# An antibody Fv against D-alanine--poly(phosphoribitol) ligase subunit 2

The starting design is an antibody Fv whose loops sit across a largely helical face of its target, D-alanine--poly(phosphoribitol) ligase subunit 2.

Target sequence: MENEILALFEKVLSRKVGFHDELIESDILDSILAVDMVLEVQDVYGCMIPPTDVATVLKTPADLARYIEGNR

Starting design: VH: QVQLVQSGAEVKKPGASVKVSCKASGYTFTSYHIHWVRQAPGQGLEWMGYISPNSGRKNYHQNFKDRVTMTRDTSISTAYMELSRLRSDDTAVYYCARGSPTRGLSLAMDPWGQGTTVTVSS VL: DIVMSQSPSSLSASVGDRVTITCKSSQSIYLYIFDENLLAWYQQKPGKSPKLLIYWASNRLSGVPDRFSGSGSGTDFTLTISSLQPEDFATYYCQQDLDLWTFGQGTKLEIK

Predicted starting complex, target first:
């Protein structure tokens, strides 16, 4: 799961990130990229992320991995 | 009042470069994406790319990726677009426009700069 | 790229007429996380920069006259001017905000 999630972020961000890197408060993942990530997660994993949860679920790649595992 | 003021008209020869500035006022410059859009004479609007002034992250349309550079100077609330290896068909009015906030959901372009006419002729 | 196709390319109408302009996207521009269609309409007068009228398909920007309205969903969208005024002579563009921000080719509205 970790390598798949990191590859997904690398695809959308066009840069490598660490599994525990904070993406929201660092401004690595802005509003445009967050939308792109939500759509990729839906396409690849069939998981929908409620708008109110986006900042929590996409805070780190590890948080996204946890969310996907909990919503399979 | 929110406004974007662009640099003046440019006349260039083929092969040259042009750098257009876009100075923002009346809002927090680092909180909103800046788009660049051009319009050739008598033609429609063509999106070129955006920059996030906070992070400096850019996204360019593939038609311009090899020739365009978008930058900003947050200390003077100014975005820049540089287009290199100019051709006659790059003759256009170049606009900057404020896009969506970096944290939020307003996704339309408002306001637009007044436009910068770039003429490329031999 | 998401292709935005406008119809008609041009039209003439009289003051007081109801005018409709259509815009069709090559794929859905609906975004589920906001339950919104990411479609904007702009007005551009000769020699001027574009002016935002409508965002999210149907939301009128503050200060835009209420004779302008937007509707539609998915791939099919409409801009309506309910009672055409002389100052509405302009070119109108639709634009999608989902990916790569492509514009329609424009609709030139001439007032008889």
């Amino acid at each position: 799961m970790e390598n798949e999630i990191l590859a997904l972020f690398e695809k959308v961000l066009s840069r490598k990130v660490g599994f525990h890197d904070e993406l929201i408060e660092s401004d690595i993942l802005d509003s445009i990229l967050a939308v792109d990530m939500v759509l990729e997660v839906q396409d690849v994993y069939g998981c929908m992320i409620p708008p109110t949860d986006v900042a929590t679920v996409l805070k780190t790649p590890a948080d996204l991995a946890r969310y996907i595992e909990g919503n399979r | 009042q929110v406004q974007l003021v662009q640099s003046g008209a440019e006349v260039k020869k083929p092969g040259a470069s042009v750098k257009v500035s876009c100075k923002a006022s009346g809002y927090t410059f680092t909180s909103y994406h800046i788009h660049w859009v051009r319009q050739a004479p008598g033609q429609g609007l063509e999106w070129m790319g955006y920059i996030s002034p906070n992070s400096g992250r850019k996204n360019y349309h593939q038609n311009f990726k090899d020739r365009v550079t978008m930058t900003r100077d947050t200390s003077i609330s100014t975005a820049y677009m540089e287009l290199s290896r100019l051709r006659s068909d790059d003759t256009a009015v170049y606009y900057c426009a404020r896009g969506s906030p970096t944290r939020g959901l307003s996704l339309a372009m408002d306001p637009w700069g007044q436009g910068t006419t770039v003429t490329v002729s031999s | 790229d998401i292709v935005m196709s406008q119809s008609p390319s041009s039209l003439s109408a009289s003051v007081g007429d109801r005018v409709t302009i259509t815009c069709k996207s090559s794929q859905s521009i609906y975004l589920y996380i906001f339950d919104e269609n990411l479609l904007a309409w702009y007005q551009q007068k000769p020699g001027k920069s574009p002016k935002l009228l409508i965002y999210w398909a149907s939301n009128r920007l503050s200060g835009v006259p209420d004779r302008f309205s937007g509707s539609g969903s998915g791939t099919d969208f409409t801009l309506t001017i309910s009672s055409l005024q002389p100052e509405d002579f302009a070119t109108y563009y639709c634009q999608q905000d989902l990916d790569l921000w492509t514009f329609g080719q424009g609709t030139k509205l001439e007032i008889k």

Every structure and binding effect described here is inferred by computation, not observed. Numbering runs sequentially along each chain and follows no antibody scheme. Binder residues are labelled heavy or light, and all others belong to the target.

The heavy chain meets an acidic loop and the start of the adjoining helix. Heavy R103 forms salt bridges with E25 and D27, while heavy N54 hydrogen-bonds to D27, heavy H33 to D30, and the backbone of heavy P101 and T102 to S31. Heavy H33, heavy Y50 and light W101 gather around target I32, and heavy R57 rests on L33. Farther along, light L31, Y32, I33 and F34 of CDR-L1 cover a nonpolar patch made of V35, V38, L39, M48 and P51.

Each trial alters the best design so far, called the incumbent, and is judged against it.

## 1. Heavy position 33

Change H to Y at heavy position 33 and the design ends up a weaker predicted binder. The histidine, in CDR-H1, hydrogen-bonds to D30 while lying against I32. Tyrosine is larger and may be awkward to accommodate in this design, but the variant cannot be placed reliably, so the cause is uncertain. Histidine stays.

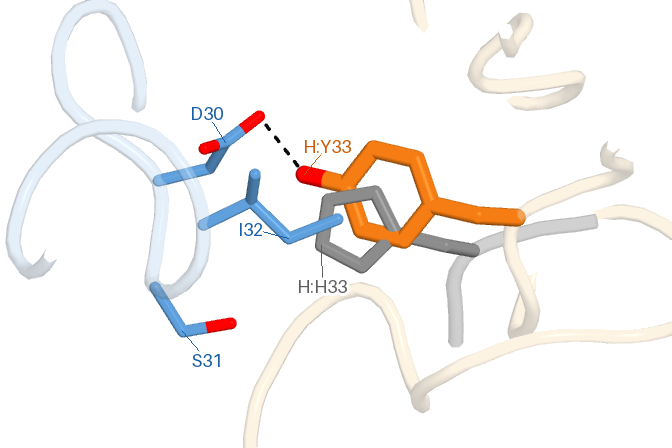
H to Y at heavy position 33, with the old side chain gray, the new one orange, and target D30, S31 and I32 blue. Only one of the repeated predictions is pictured each time, with dashes for its possible hydrogen bonds; the text goes by what most predictions agree on, which may be fewer bonds.

## 2. Heavy position 102

There is reason to expect that T to L at heavy position 102 makes binding weaker. This CDR-H3 threonine holds S31 through backbone hydrogen bonds, which leucine could in principle also make. A bulkier, nonpolar side chain may sit poorly in these polar surroundings, though no dependable model of the complex is available to show it. The change is dropped.

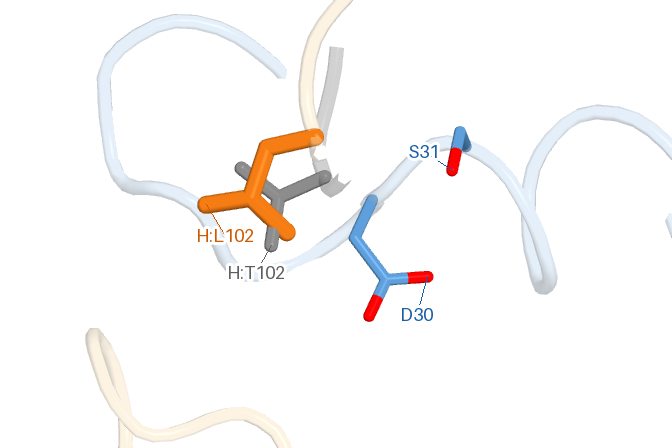
T to L at heavy position 102, laid onto the incumbent's pose beside target D30 and S31.

## 3. Heavy position 107

With L to R at heavy position 107 in place, the binder is predicted to outperform the incumbent by a wide margin. The leucine has no lasting contact with the target, whereas the arginine lies against V35. Heavy S100 also comes into contact with I32, and light I33 with V35.

No salt bridge appears, so the benefit plausibly comes from arginine's reach and a closer seating of the nearby loops. Its long hydrocarbon stem can serve as a packing surface despite the charged tip. This variant becomes the incumbent.

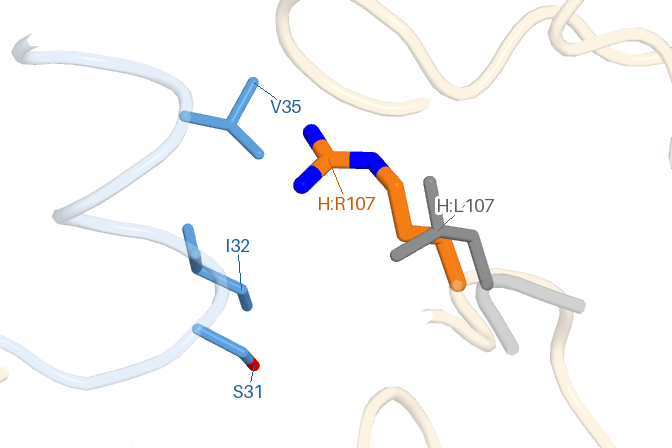
L to R at heavy position 107, with target S31, I32 and V35.

## 4. Heavy positions 100 and 102

Computationally, the binder carrying S to Y at heavy position 100 and T to V at heavy position 102 compares very unfavorably with the incumbent. The small serine fits against I32, and the threonine's backbone bonds to that of S31. Tyrosine could crowd the first site, while valine keeps threonine's shape but lacks its hydroxyl. The variant's placement is too uncertain to test either idea, and neither change can be blamed alone. Both are dropped.

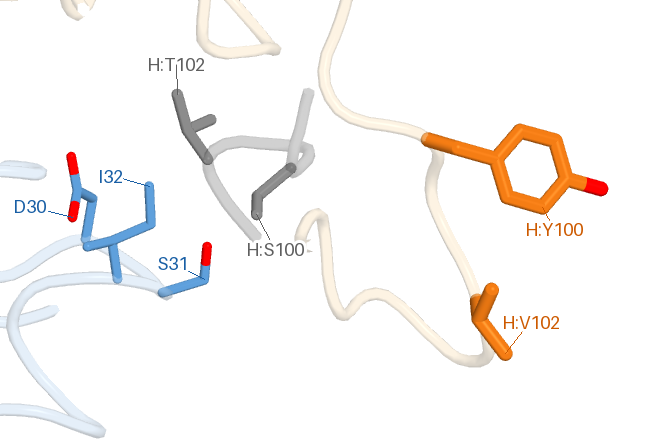
S to Y at heavy position 100 and T to V at heavy position 102, laid onto the incumbent's pose with target D30, S31 and I32.

## 5. Heavy positions 57 and 104

Change R to H at heavy position 57 and G to H at heavy position 104, and predicted binding ends up much weaker. Heavy R57 hydrogen-bonds to the backbone of V12 and L13 and rests on L33. Its replacement touches L13 and L33 but makes none of those bonds. At heavy position 104, the glycine grazes S31 and the histidine finds no regular partner.

CDR-H3 also loosens: heavy S100 leaves I32, and hydrogen bonds are lost from heavy P101 to S31 and from heavy R103 to I24. The loop may need glycine's flexibility, but the effects of the two changes are not separated. The incumbent stands.

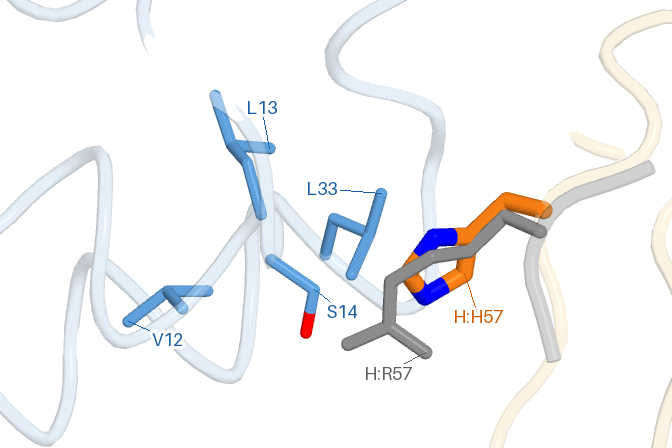
R to H at heavy position 57, with target V12, L13, S14 and L33.

## 6. Light positions 32 and 33

There is reason to expect that Y to F at light position 32, together with I to Q at light position 33, makes binding far weaker. The tyrosine lies against V38, M48 and I49 and hydrogen-bonds to the I49 backbone, while the isoleucine covers V35, V38 and P51. The pair of changes removes a hydroxyl and brings a polar amide to a nonpolar patch. Either could be costly, but the variant yields no trustworthy geometry. Neither is kept.

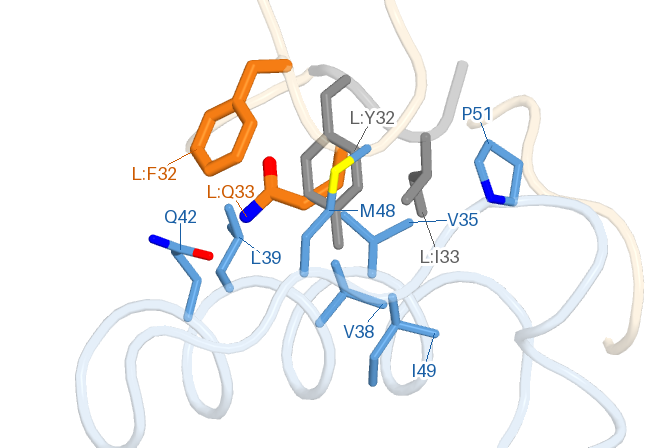
Y to F at light position 32 and I to Q at light position 33, with target residues including V35, V38, M48, I49 and P51.

## 7. Light position 99

With D to R at light position 99 in place, the binder outperforms the incumbent in the predictions. The aspartate, in CDR-L3, makes no persistent contact. Arginine extends along L39 and forms a salt bridge with D43, suggesting that both its stem and its charge suit this part of the helix. The gain comes even though light L31 loses touch with L39 and light I33 with V35. The change is carried forward alongside heavy R107.

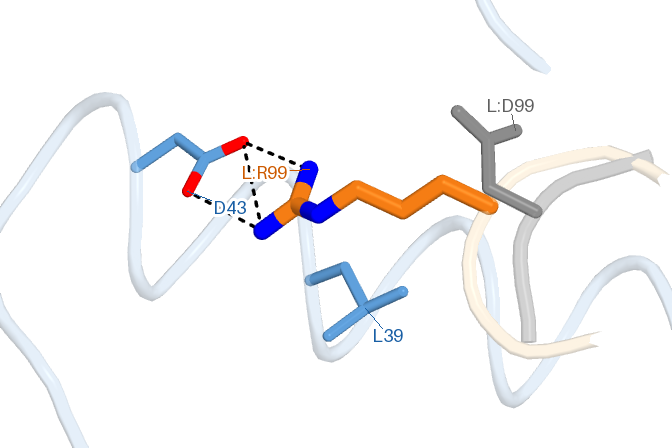
D to R at light position 99, with target L39 and D43.

## 8. Heavy position 103

Computationally, the binder carrying R to D at heavy position 103 binds less favorably than the incumbent. The arginine pairs with D27 and hydrogen-bonds to the E25 backbone, whereas aspartate only brushes S31. New hydrogen bonds from heavy N54 to D27 and from the heavy G104 backbone to S31 apparently do not make up for losing a positive partner for the acidic loop. Arginine stays.

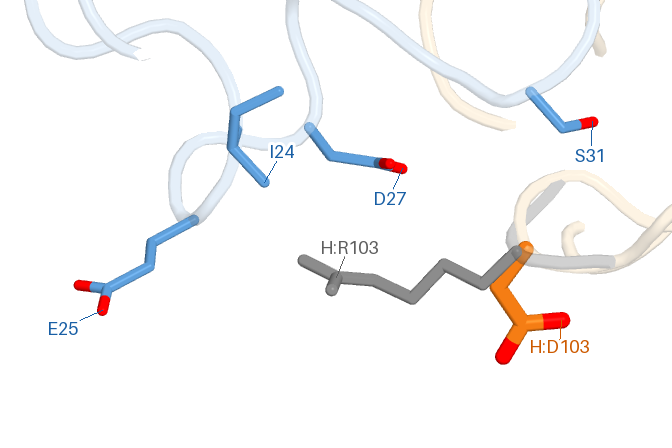
R to D at heavy position 103, with target I24, E25, D27 and S31.

## 9. Heavy position 33

Change H to Y at heavy position 33, now alongside heavy R107 and light R99, and the design is predicted to bind much like the incumbent. Tyrosine preserves the hydrogen bond to D30 and the contact with I32, and also leans on D30. Elsewhere, the heavy G104 backbone gains a bond to S31 while heavy R103 loses its bond to E25.

The same change is unfavorable in trial 1, so its cost seems to depend on the rest of the interface. With no advantage predicted, histidine is retained.

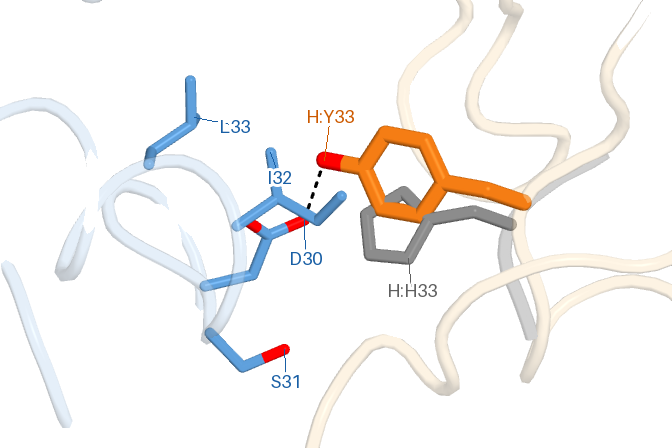
H to Y at heavy position 33, with target D30, S31, I32 and L33.

## 10. Light position 33

There is reason to expect that I to M at light position 33 weakens binding. Isoleucine sits against V38 and P51, while methionine keeps V38, gives up P51 and reaches V35 and V54. The contacts alone do not explain the result. The fit against P51 may matter especially, or the more flexible methionine may cost more to hold still. Isoleucine stays.

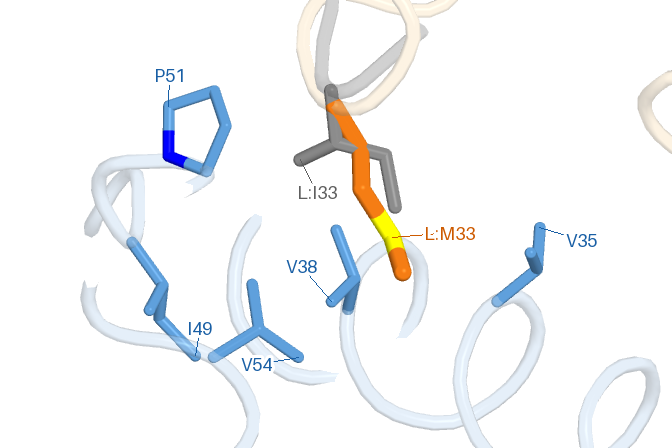
I to M at light position 33, with target V35, V38, I49, P51 and V54.

## 11. Heavy position 52 and light position 34

With S to K at heavy position 52 and F to H at light position 34 in place, the binder is predicted to underperform the incumbent. Where serine scarcely reaches D30, lysine forms salt bridges with D27 and D30 and bonds to the D27 backbone. Heavy R57 also pairs with D30, and light I33 gains V54.

However, heavy H33 loses its bond to D30, heavy R57 releases the V12 and L13 backbone, and the new histidine retains little of phenylalanine's contact with V35. The added charge pairs may simply displace useful bonds, or the lost nonpolar contact may dominate. Both changes are dropped.

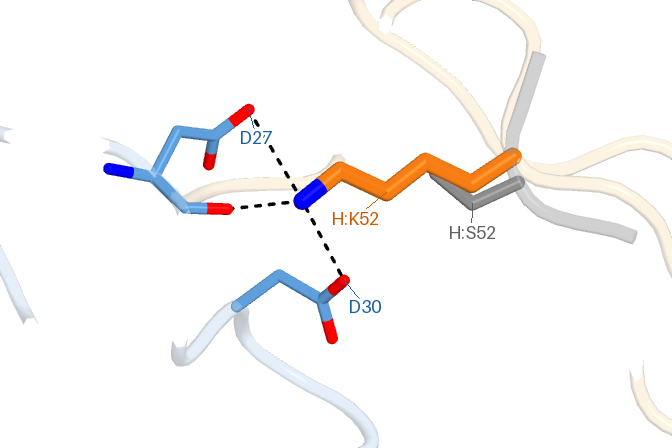
S to K at heavy position 52, with target D27 and D30.

## 12. Heavy position 103

Computationally, the binder carrying R to E at heavy position 103 compares unfavorably with the incumbent. Glutamate is longer than aspartate, yet it too forfeits the D27 salt bridge and the E25 backbone bond, and merely skims S31. A carboxylate can supply neither arginine's positive charge nor its hydrogen-bond donors. The incumbent stands.

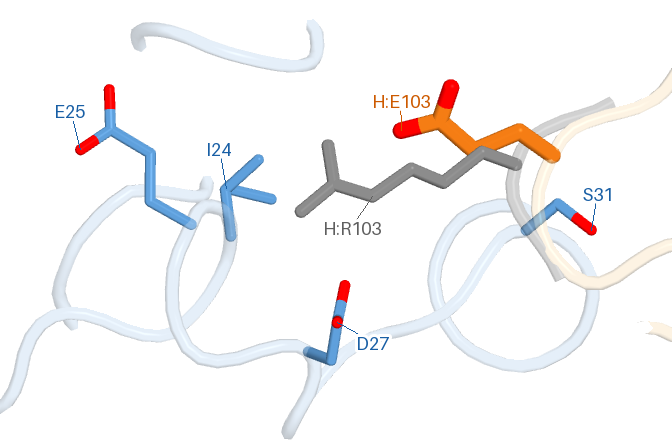
R to E at heavy position 103, with target I24, E25, D27 and S31.

## 13. Heavy position 103

Change R to N at heavy position 103 and the design ends up a weaker binder in the model. The links to E25 and D27 disappear, and asparagine settles on no other target residue. Since a neutral replacement also falls short, repulsion is unlikely to be the whole story at this position. Arginine's length and charge appear useful in themselves, and it is retained.

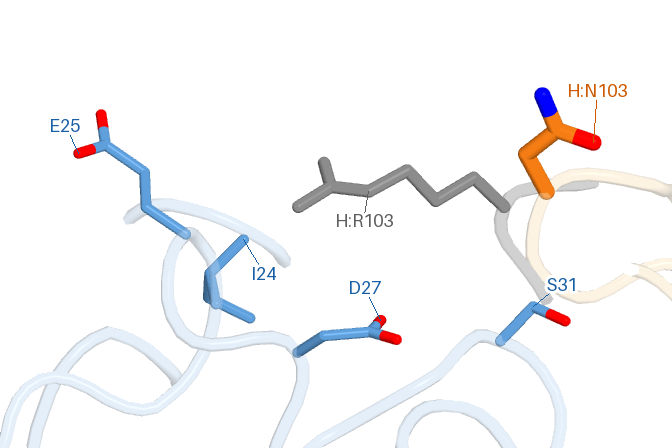
R to N at heavy position 103, with target I24, E25, D27 and S31.

## 14. Light position 32

There is reason to expect that Y to I at light position 32 makes binding much weaker. Tyrosine spans V38, M48 and I49 and bonds to the I49 backbone, while isoleucine manages only a glancing contact with M48. Being nonpolar is evidently not enough here, although the trial does not separate the value of the ring from that of its hydroxyl. Tyrosine stays.

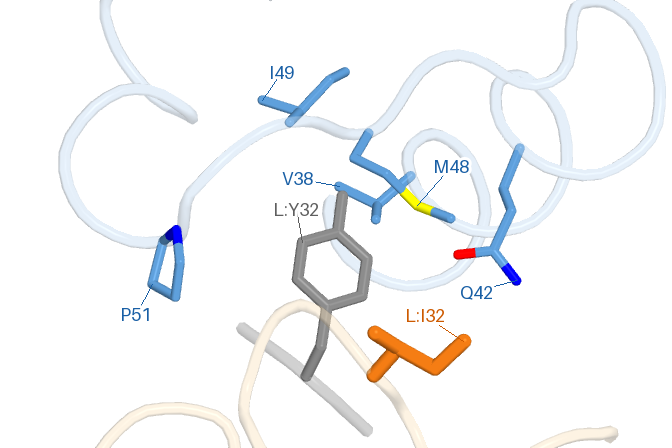
Y to I at light position 32, with target V38, Q42, M48, I49 and P51.

## 15. Heavy positions 102 and 106

With T to N at heavy position 102 and S to I at heavy position 106 in place, the binder is expected to outperform the incumbent. Asparagine makes the same backbone bonds to S31 as threonine, and neither residue at heavy position 106 consistently touches the target, so the contacts leave the gain unexplained. An effect on the shape of CDR-H3 is possible, but neither change can take the credit alone. Both are carried forward.

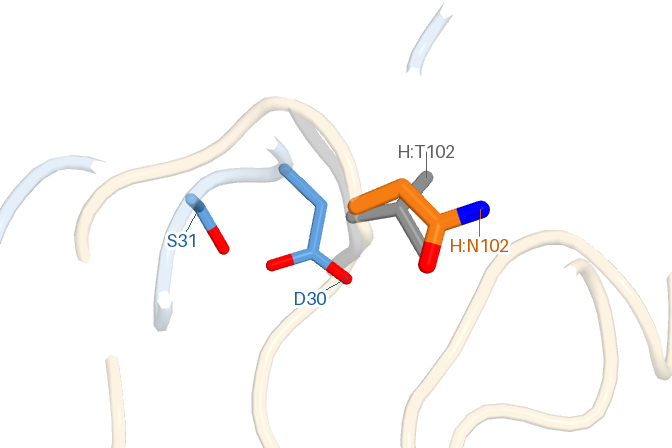
T to N at heavy position 102, with target D30 and S31.

## 16. Heavy position 54

Computationally, the binder carrying N to R at heavy position 54 binds comparably to the incumbent. This CDR-H2 asparagine now only grazes D27, whereas arginine lies against it and forms a salt bridge. Heavy R103 already pairs with D27, so another partner may add too little to repay the cost of shedding water and ordering a long side chain. Asparagine stays.

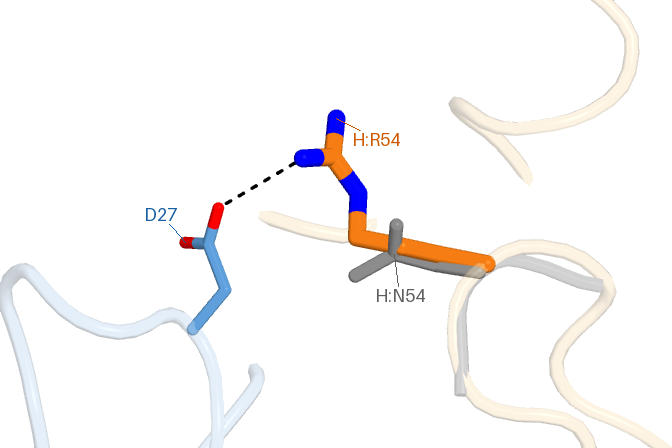
N to R at heavy position 54, with target D27.

## The resulting design and what the target wants

The best design overall is that of trial 15: VH: QVQLVQSGAEVKKPGASVKVSCKASGYTFTSYHIHWVRQAPGQGLEWMGYISPNSGRKNYHQNFKDRVTMTRDTSISTAYMELSRLRSDDTAVYYCARGSPNRGLIRAMDPWGQGTTVTVSS VL: DIVMSQSPSSLSASVGDRVTITCKSSQSIYLYIFDENLLAWYQQKPGKSPKLLIYWASNRLSGVPDRFSGSGSGTDFTLTISSLQPEDFATYYCQQDLRLWTFGQGTKLEIK

It carries T to N at heavy position 102, S to I at heavy position 106, L to R at heavy position 107 and D to R at light position 99. Its predicted binding is far better than that of the start, and its interface is modelled with confidence.

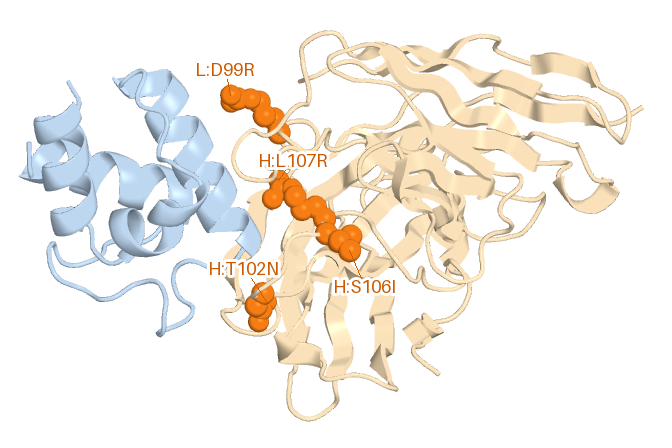
The whole final complex, with the target pale blue, the binder pale orange, and side chains that differ from the start as orange spheres.

The predictions favor a binder that covers the target's nonpolar face and meets the acidic residues on either side with arginine. Heavy R103 serves D27 and the neighboring backbone, light R99 serves D43 and L39, and heavy R107 reaches V35. On the nonpolar patch, they favor tyrosine at light position 32 and isoleucine at light position 33, with light F34 retained against V35.

Around target I32, the best design keeps the rings of heavy H33, heavy Y50 and light W101, the last two untested, and heavy R57 holds the backbone of V12 and L13. Heavy position 102 binds S31 through its backbone, and the favored designs have a small polar residue there.

The predictions disfavor acidic or short neutral residues at heavy position 103, leucine at heavy position 102, isoleucine at light position 32 and methionine at light position 33. Nor do they reward positive charge everywhere: it is favored where it gives D43 a partner, but neither variant that adds it around the already engaged D27 and D30 improves on the incumbent.